Side-chain swaps in a nanobody designed against a HEPN domain-containing protein

The target was a HEPN domain-containing protein from Bacillota.

Target sequence: MEEKQGMVETEKQVDALLAEADRFLTTAEQTQDPTGVYENCRAAVGNLLLAYLLARGEVESPSADCTIKQLWAICIARDSEVLLLAENIGLFLDEAGSVATAEEAETILDAANEIWDFIFDSFPE

Starting nanobody, numbered sequentially along the chain: QVQLQESGGGLVQAGGSLRLSCAASGSIFSIIGMGWYRQAPGKQREFVAISEYHRPRYAGSVKGRFTISRDNAKNTVYLQMNSLEPEDTAVYYCNVRGVFGQYWGQGTQVTVSA

Computed backbone of the complex, before any changes:
Amino acid sequence: MEEKQGMVETEKQVDALLAEADRFLTTAEQTQDPTGVYENCRAAVGNLLLAYLLARGEVESPSADCTIKQLWAICIARDSEVLLLAENIGLFLDEAGSVATAEEAETILDAANEIWDFIFDSFPE
Amino acid sequence: QVQLQESGGGLVQAGGSLRLSCAASGSIFSIIGMGWYRQAPGKQREFVAISEYHRPRYAGSVKGRFTISRDNAKNTVYLQMNSLEPEDTAVYYCNVRGVFGQYWGQGTQVTVSA
């Protein structure tokens, strides 16, 4: 009984994170400012990694304090298949990172979309 | 338990259009994606399209011809299929994804005649 209640709560937490990642990516797609694209994509990626870890039981609760670097370290430690994303995640590991050009912003958005696709494909079939 | 009600299949001539719909009901706590797969006779089931929240994703073979859309208030997904070709002939299956599992419809036949 407590296990089923915990699963429902985790499901709601994952849903909220993914819904927010959707909003961030939608905003990034509608923004012409390269800095805005980067910041929204980075926020989405953080939510995606946390949702991935929560769904797998590798973290117990959502935490706004975890950086992408910290979340990625946990992902690598728990699932070697995530290494397929290493190049894409690498674009978001520097918290002081930024982009200046539309071409750089397009690369960032493409990477975030690839991370999105991977995370969604990782949920049970 | 989640129940899926598919509709909209049928017979159409090449170049024609069909619109599929799939409504989800039952004990649904979180739907993270709704979409469509298809299976032609003698072939493996293949991905067609999915709407992950508001984000569409398409198989290459249908991109530009098919459009997926979703009404979250009704838990319903739609597939608008335009410019149909005989190679699109298949049973189309609704797929609903949650965090901890997924659900499949019974399938609806789409037949595209030359």

All structures and binding effects described here, however plausible, were computed and not measured.

Candidate 1, p.Val99Tyr, scored far below the starting nanobody, the initial parent sequence. Binder Val99 in CDR3 had rested against target Glu11, Val14 and Phe123, a largely nonpolar patch suited to a compact hydrophobic residue. The variant could not be placed reliably on the target, suggesting that the tyrosine ring was too large for this site.

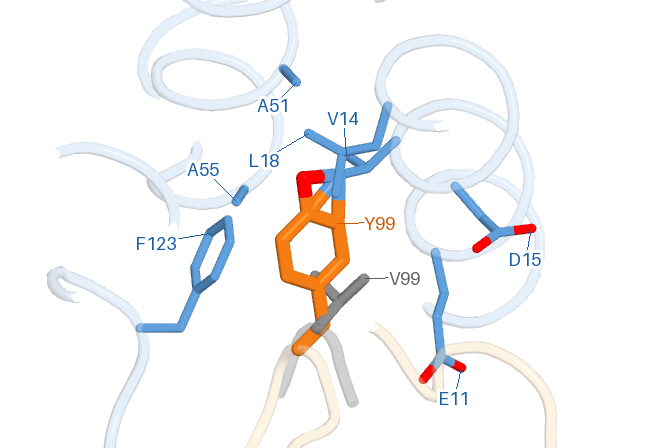
The p.Val99Tyr swap, with the old side chain in gray, the new in orange and target residues, including Glu11, Val14 and Phe123, in blue. Throughout, dashed lines are the polar contacts of just the one model drawn; the text counts only contacts that most of the models share.

Candidate 2, p.Tyr53His/p.His54Lys/p.Arg57Thr/p.Phe100Ile, ranked far worse than the parent sequence. In the binder's CDR2, Tyr53 and His54 had hydrogen-bonded to target Asp15 and Asp22, respectively, and Arg57 had formed salt bridges with target Asp117 and Asp121. Binder Phe100 in CDR3 had covered target Met7, Thr10 and Glu11. No dependable complex was obtained. Giving up large aromatic rings along with the salt bridges was probably costly, but no single swap could be blamed.

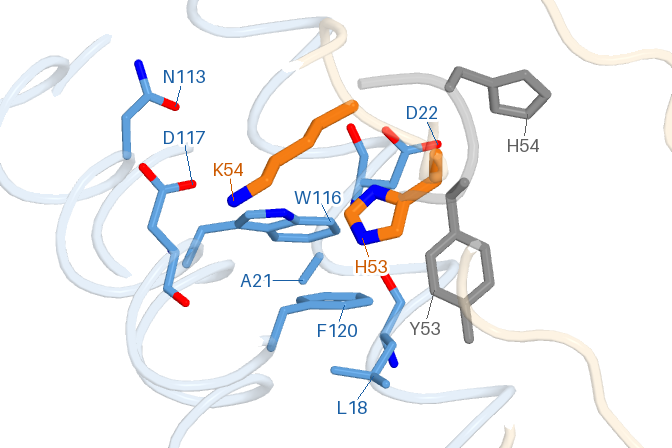
The p.Tyr53His/p.His54Lys swaps laid onto the parent pose, near target Leu18, Asp22 and Trp116.

Candidate 3, p.Gly101Ala, was predicted to boost binding and became the parent sequence. This CDR3 position only grazed target Pro124 both before and after the swap, so its contacts did not explain the gain. Alanine allows fewer backbone conformations than glycine and may have steadied the loop.

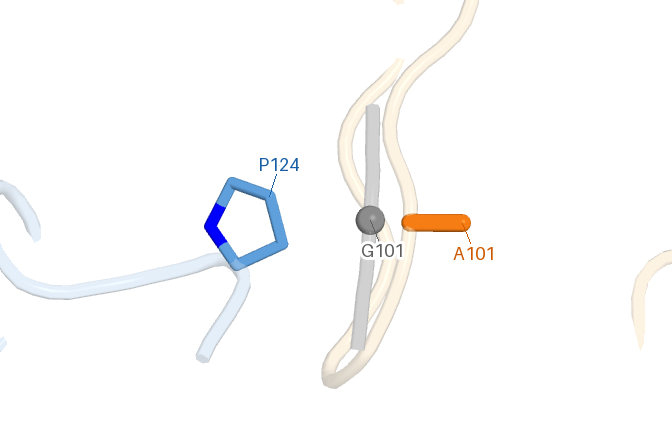
The p.Gly101Ala swap beside target Pro124.

Candidate 4, p.Phe100Tyr, ranked about level with the new parent sequence and was not kept. Either ring lay against target Met7, Glu11 and Glu125. Tyrosine added a hydrogen bond to the backbone of target Ala55 but lost the packing against Thr10 and Ala55, apparently an even trade.

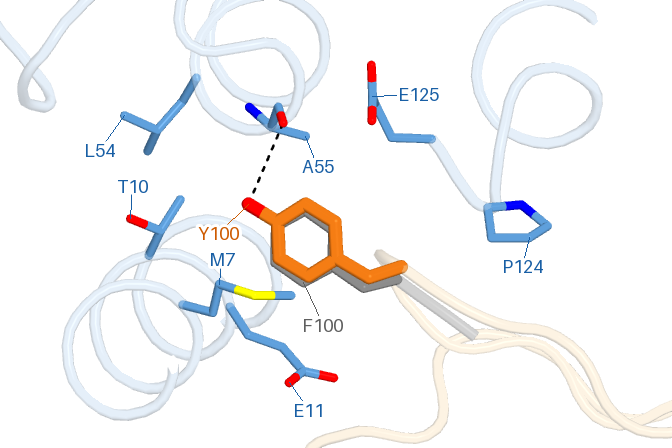
The p.Phe100Tyr swap among target Met7, Thr10, Glu11, Ala55 and Glu125.

Candidate 5, p.Phe29Thr/p.Pro56Leu/p.Arg57Lys/p.Phe100Tyr, scored above the parent sequence and replaced it, so all four swaps were carried forward. In CDR1, binder Phe29 had touched target Val8, whereas the smaller, polar Thr29 lay against target Glu11 and Lys12. Binder position 56 made no lasting contact in either form. Binder Lys57 kept the salt bridge to target Asp117 but not Asp121, and binder Tyr100 again bonded to the target Ala55 backbone. Elsewhere, binder Arg97 gained packing against target Phe120, and binder Arg55 lost it against target Asp22. Since p.Phe100Tyr alone had been neutral, the gain probably required at least one of the other swaps.

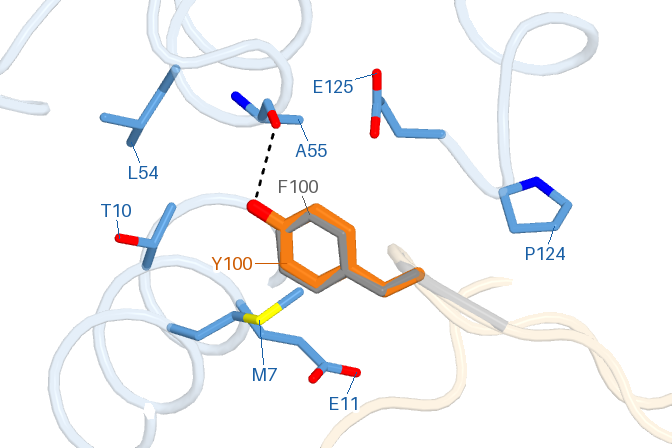
The p.Phe100Tyr swap in candidate 5, with target Met7, Glu11, Ala55 and Glu125.

Candidate 6, p.Gly33Glu/p.Ile50Val/p.Glu52Gln/p.Arg55His, was predicted to diminish binding and was set aside. Binder Arg55 had formed a salt bridge with target Glu29 and a hydrogen bond with Asn113; histidine instead hydrogen-bonded to target Asp22 and Glu29. Binder Gln52 preserved the contacts with target Trp116 and Phe120, while binder positions 33 and 50 had little or no contact. Binder Val99 also lost its backbone hydrogen bond to target Glu125. Removing a positive charge and introducing Glu33 near an acidic surface may both have contributed.

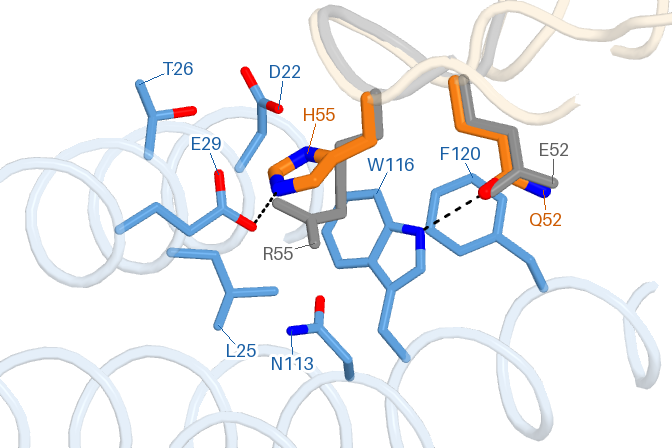
The p.Glu52Gln/p.Arg55His swaps with target Asp22, Glu29, Asn113, Trp116 and Phe120.

Candidate 7, p.Lys57Tyr, left predicted binding essentially unchanged, and the parent sequence stood. The salt bridge from this CDR2 position to target Asp117 became a hydrogen bond to the same residue. A neutral donor therefore seemed an adequate partner for this carboxylate.

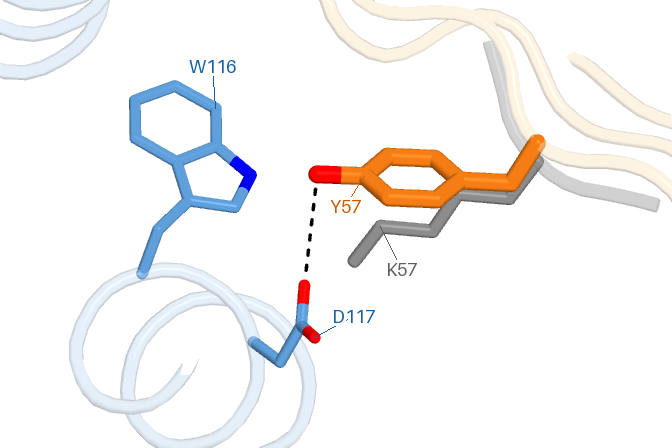
The p.Lys57Tyr swap next to target Trp116 and Asp117.

Candidate 8, p.Arg97Lys, scored on a par with the parent sequence and was not adopted. Binder Arg97, at the start of CDR3, had lain along target Phe120, Phe123 and Pro124. Lysine stayed against Phe123 and Pro124 and hydrogen-bonded to the backbones of Phe120 and Phe123. Either long, basic side chain appeared to suit this helix end, where backbone carbonyls are typically exposed.

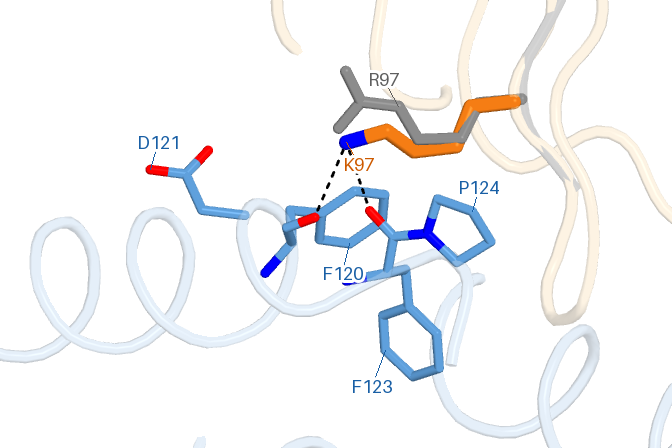
The p.Arg97Lys swap with target Phe120, Asp121, Phe123 and Pro124.

Candidate 9, p.Tyr53Met, ranked about the same as the parent sequence, which was retained. Methionine lost the tyrosine's hydrogen bonds to target Asp15 but still filled the space by target Leu18, Ala19, Asp22 and Trp116. Binder Ser30 shifted its hydrogen bond from target Glu11 to Asp15, and binder Arg55 gained a salt bridge with target Asp22. Hydrophobic bulk may have mattered more than the hydroxyl here, or the neighbors may have compensated.

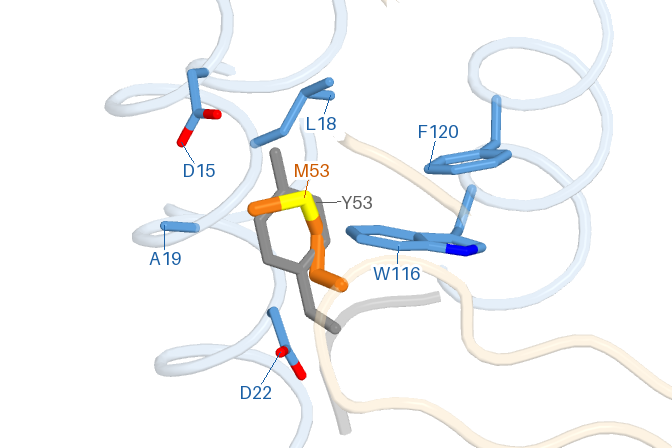
The p.Tyr53Met swap among target Asp15, Leu18, Ala19, Asp22 and Trp116.

Candidate 10, p.Tyr53Arg/p.Arg97Val/p.Tyr100Ile/p.Ala101Trp, ranked far lower than the parent sequence. Its binding mode could not be modelled with confidence. The swaps put a charge where binder Tyr53 had met target Leu18 and Trp116, shortened the binder residues facing target Phe123 and Met7, and added a large ring near target Pro124. Any of these could have disrupted the fit.

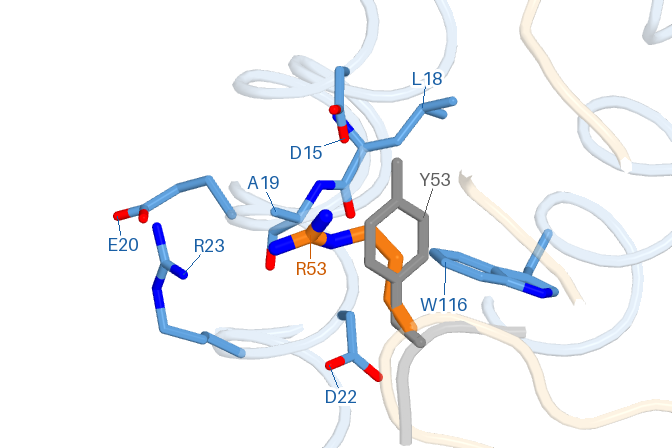
The p.Tyr53Arg swap superimposed on the parent pose, with target Asp15, Leu18, Asp22 and Trp116.

Candidate 11, p.Ser30Arg/p.Lys57Arg/p.Val99Ala/p.Tyr100Phe, was predicted to diminish binding sharply. Binder Ala99 scarcely reached target Glu11, Val14 and Phe123 and lacked the valine's backbone bond to Glu125, while binder Phe100 lost the bond to target Ala55. In CDR1, binder Arg30 exchanged a hydrogen bond with target Glu11 for a salt bridge with Asp15, binder Thr29 lost its contacts, and binder Ile32 left target Leu18. Binder Arg57 still paired with target Asp117, and binder Arg55 and Arg97 gained salt bridges. The extra charge pairs apparently could not make up for the lost packing and hydrogen bonds.

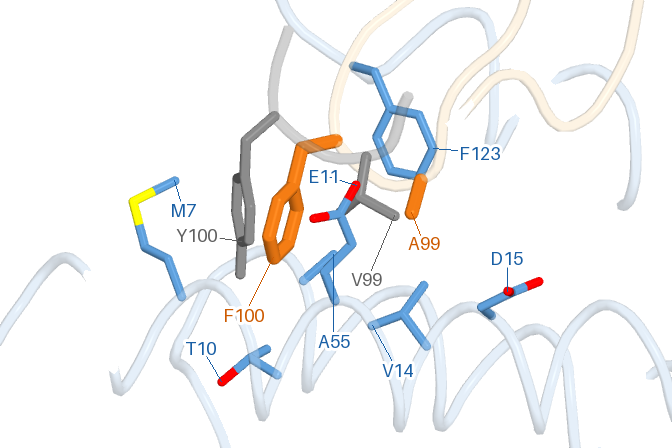
The p.Val99Ala/p.Tyr100Phe swaps with target Glu11, Val14, Ala55 and Phe123.

Candidate 12, p.Ile31Pro/p.Glu52Tyr/p.Lys57Arg/p.Gln102Glu, scored far below the parent sequence. Binder Glu52 had hydrogen-bonded to target Trp116 and lain against both it and Phe120, whereas tyrosine met only Phe120. Binder Tyr53 also lost target Trp116, and binder Ile32 lost target Phe120, as though the new ring had crowded its neighbors. Binder Pro31 made no stable contact, and Arg57 paired with target Asp117 and Asp121. Binder Glu102 stayed against target Pro124 but brought a negative charge toward the target's acidic end, another possible cost.

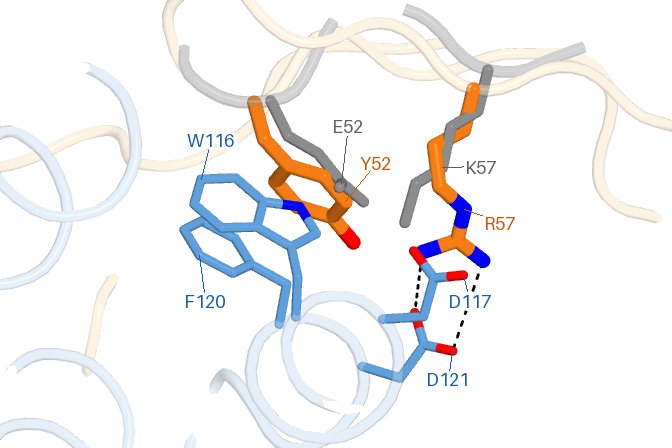
The p.Glu52Tyr/p.Lys57Arg swaps facing target Trp116, Asp117, Phe120 and Asp121.

Candidate 13, p.Ile31Pro/p.Glu52Gln/p.His54Thr/p.Lys57Arg, ranked alongside the parent sequence without displacing it. Binder Gln52 kept the hydrogen bond to target Trp116 and the aromatic contacts while removing a negative charge near target Asp117 and Asp121. Binder Thr54 hydrogen-bonded to target Asp22, as histidine had, and also to Thr26. Binder Pro31 and Arg57 behaved as in candidate 12, which pointed to p.Glu52Tyr, p.Gln102Glu or both as the likelier cause of that earlier loss.

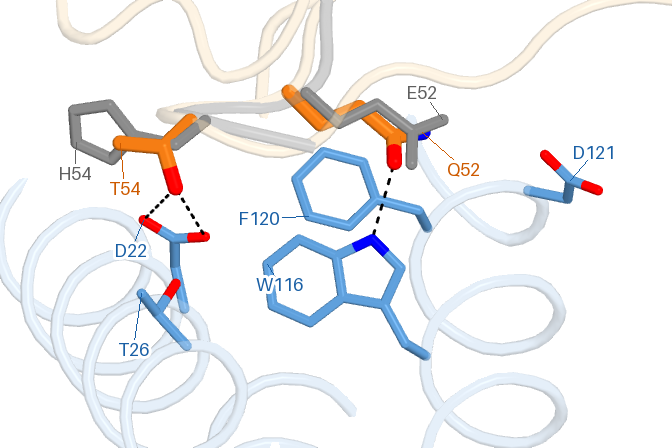
The p.Glu52Gln/p.His54Thr swaps with target Asp22, Thr26, Trp116 and Phe120.

Candidate 14, p.Ile28Gly/p.His54Thr/p.Arg97Lys/p.Gly98Ala, made no appreciable difference to predicted binding and was not kept. Binder Thr54 again bonded to target Asp22, and binder Lys97 to the backbones of target Phe120 and Phe123. Binder Gly28 and Ala98 only brushed the target. Binder Thr29 lost its contacts and Ser30 its hydrogen bond to target Glu11, so these CDR1 interactions were presumably minor or offset by the new bonds.

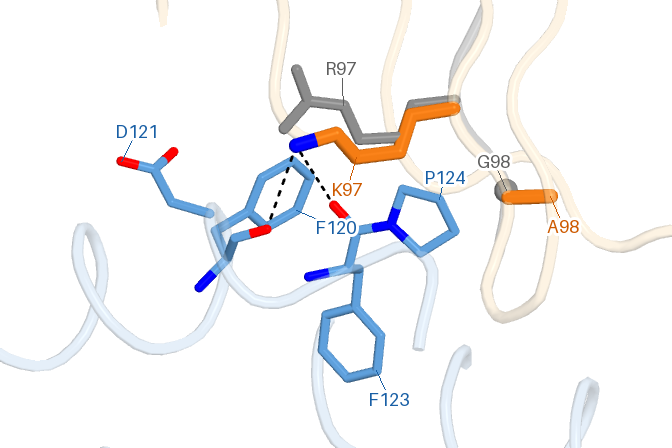
The p.Arg97Lys/p.Gly98Ala swaps beside target Phe120, Phe123 and Pro124.

Candidate 15, p.Ile50Asp/p.Arg55Asn/p.Arg97Met/p.Val99Gly, ranked far worse than the parent sequence. No trustworthy pose emerged, leaving only the old contacts as a guide. The binder lost the arginines that had engaged target Glu29 and Phe120, gained an acid near Phe120, and had no side chain left at position 99 to meet target Val14 and Phe123. Poorer charge complementarity and an unfilled hydrophobic site were both plausible causes.

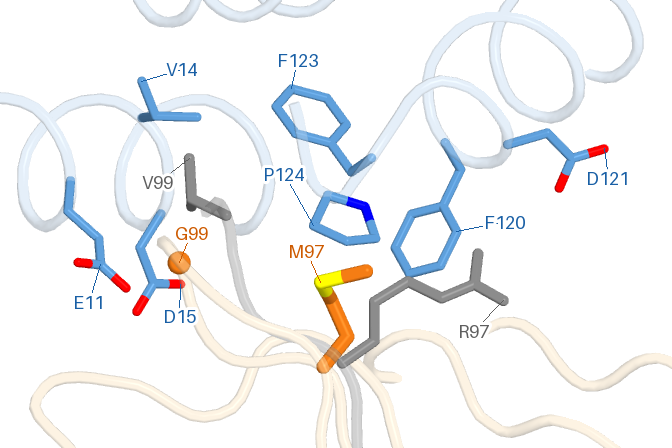
The p.Arg97Met/p.Val99Gly swaps laid onto the parent pose, with target Val14, Phe120, Phe123 and Pro124.

Candidate 16, p.Thr29Lys/p.Ser30His/p.Tyr53Val/p.Arg55Asn, was predicted to diminish binding greatly. Its placement on the target was uncertain. Binder Thr29 and Ser30 had sat close to target Glu11, where larger residues may have fitted poorly. Valine, unlike methionine, was probably too short to span target Leu18 and Trp116, and asparagine could not reproduce the salt bridge to target Glu29. These effects were not separated.

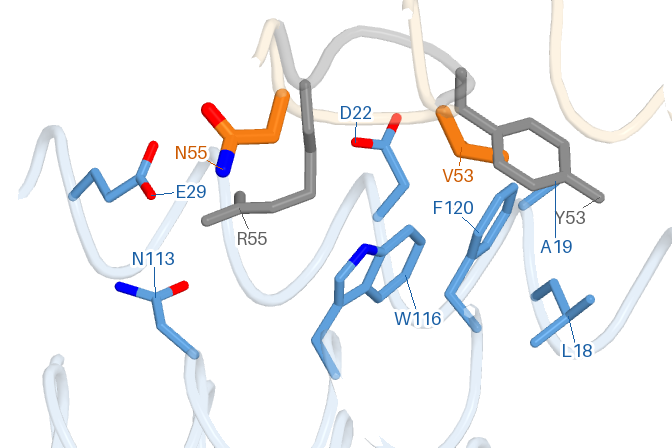
The p.Tyr53Val/p.Arg55Asn swaps overlaid on the parent pose, near target Leu18, Asp22, Glu29 and Trp116.

Candidate 17, p.Ser30Thr/p.Ile32Pro/p.Gly33Val/p.Ala101Val, scored far below the parent sequence and gave no reliable complex. Binder Ile32 in CDR1 had nestled among target Leu18, Phe120 and Phe123. Proline may have both shortened that hydrophobic contact and distorted the loop, although the branched side chains added at binder positions 30, 33 and 101 could also have caused crowding.

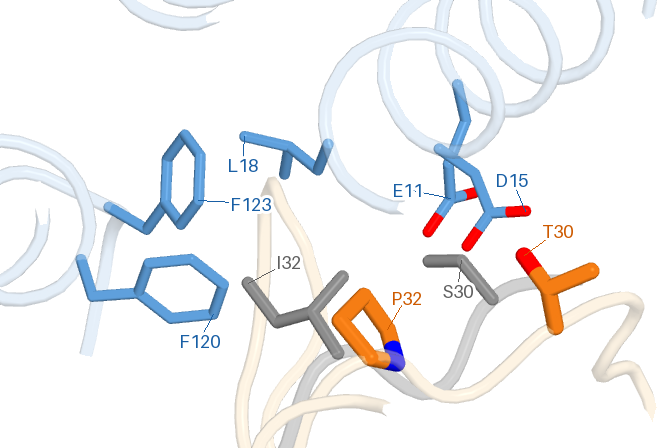
The p.Ser30Thr/p.Ile32Pro swaps with target Glu11, Asp15, Leu18, Phe120 and Phe123.

Candidate 18, p.Gln102Thr, scored about even with the parent sequence, which stayed in place. Binder Gln102 in CDR3 had leaned on target Pro124; threonine hydrogen-bonded to that residue's backbone and touched target Glu125. Binder Arg97 traded some packing for hydrogen bonds to the target backbone, and binder Val99 lost its bond to target Glu125. The gains and losses appeared to cancel.

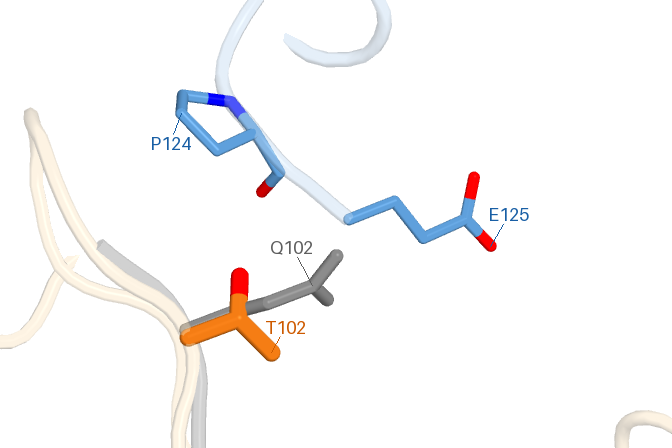
The p.Gln102Thr swap next to target Pro124 and Glu125.

Candidate 19, p.Thr29Asn/p.Ile31Lys/p.Gly33Lys/p.Val99Lys, ranked far lower than the parent sequence. No convincing bound arrangement was found. Although the target was acidic, binder Lys99 would have faced the nonpolar target Val14 and Phe123, and binder Lys33 replaced a glycine beside target Phe120. Burying charge and bulk there may have outweighed any attraction between binder Lys31 and target Asp15.

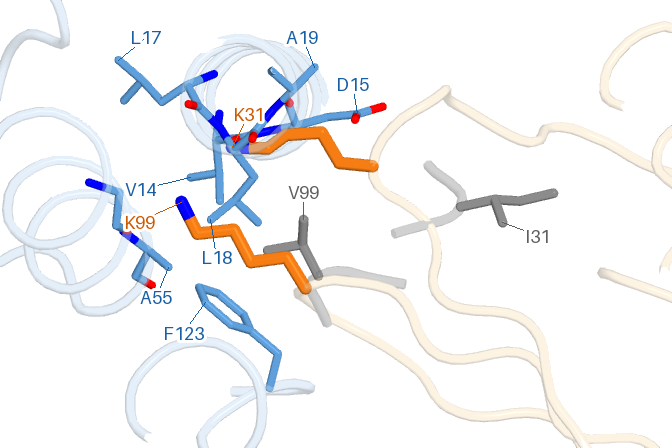
The p.Ile31Lys/p.Val99Lys swaps superimposed on the parent pose, with target Val14, Asp15, Leu18 and Phe123.

The best design overall was candidate 5, which carried p.Phe29Thr/p.Pro56Leu/p.Arg57Lys/p.Phe100Tyr/p.Gly101Ala relative to the starting nanobody and ranked far higher than it, with a confidently predicted interface.

Final sequence: QVQLQESGGGLVQAGGSLRLSCAASGSITSIIGMGWYRQAPGKQREFVAISEYHRLKYAGSVKGRFTISRDNAKNTVYLQMNSLEPEDTAVYYCNVRGVYAQYWGQGTQVTVSA

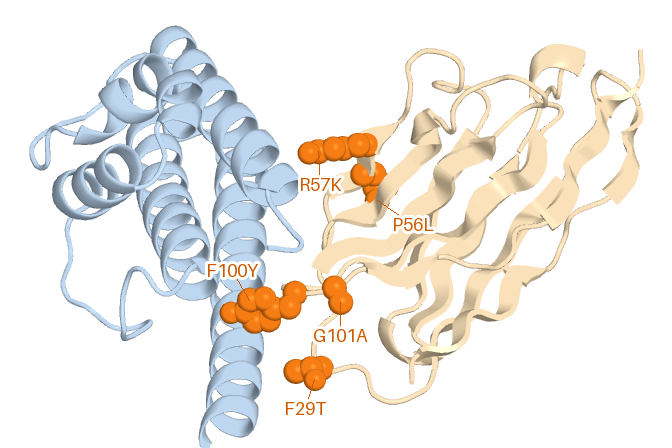
The whole final complex, with the target in pale blue, the binder in pale orange and side chains that differ from the start as orange spheres.

Taken together, the predictions favored a binder with a closely fitted hydrophobic center. Binder Ile32, a tyrosine or methionine at 53 and the compact Val99 covered target Val14, Leu18, Trp116, Phe120 and Phe123, with phenylalanine or tyrosine at 100 against target Met7 and Glu11. Around this center they favored polar binder residues: glutamate or glutamine at 52 for target Trp116, histidine or threonine at 54 for Asp22, arginine at 55 for Glu29, a basic residue or tyrosine at 57 for Asp117, and arginine or lysine at 97 for the helix end at Phe120. Alanine in place of glycine at binder position 101 was the only gain traced to a single swap; Thr29, Leu56 and Lys57 were favored only as part of a group.

The predictions disfavored tyrosine at binder position 99 directly. Less certainly, because the swaps came in combination, they argued against shrinking or charging position 99, short or charged residues at 53, a bulky ring at 52, proline at 32, larger residues at 33 and loss of Arg55. Despite the target's acidic surface, added positive charge was not favored when it came at the expense of the hydrophobic fit.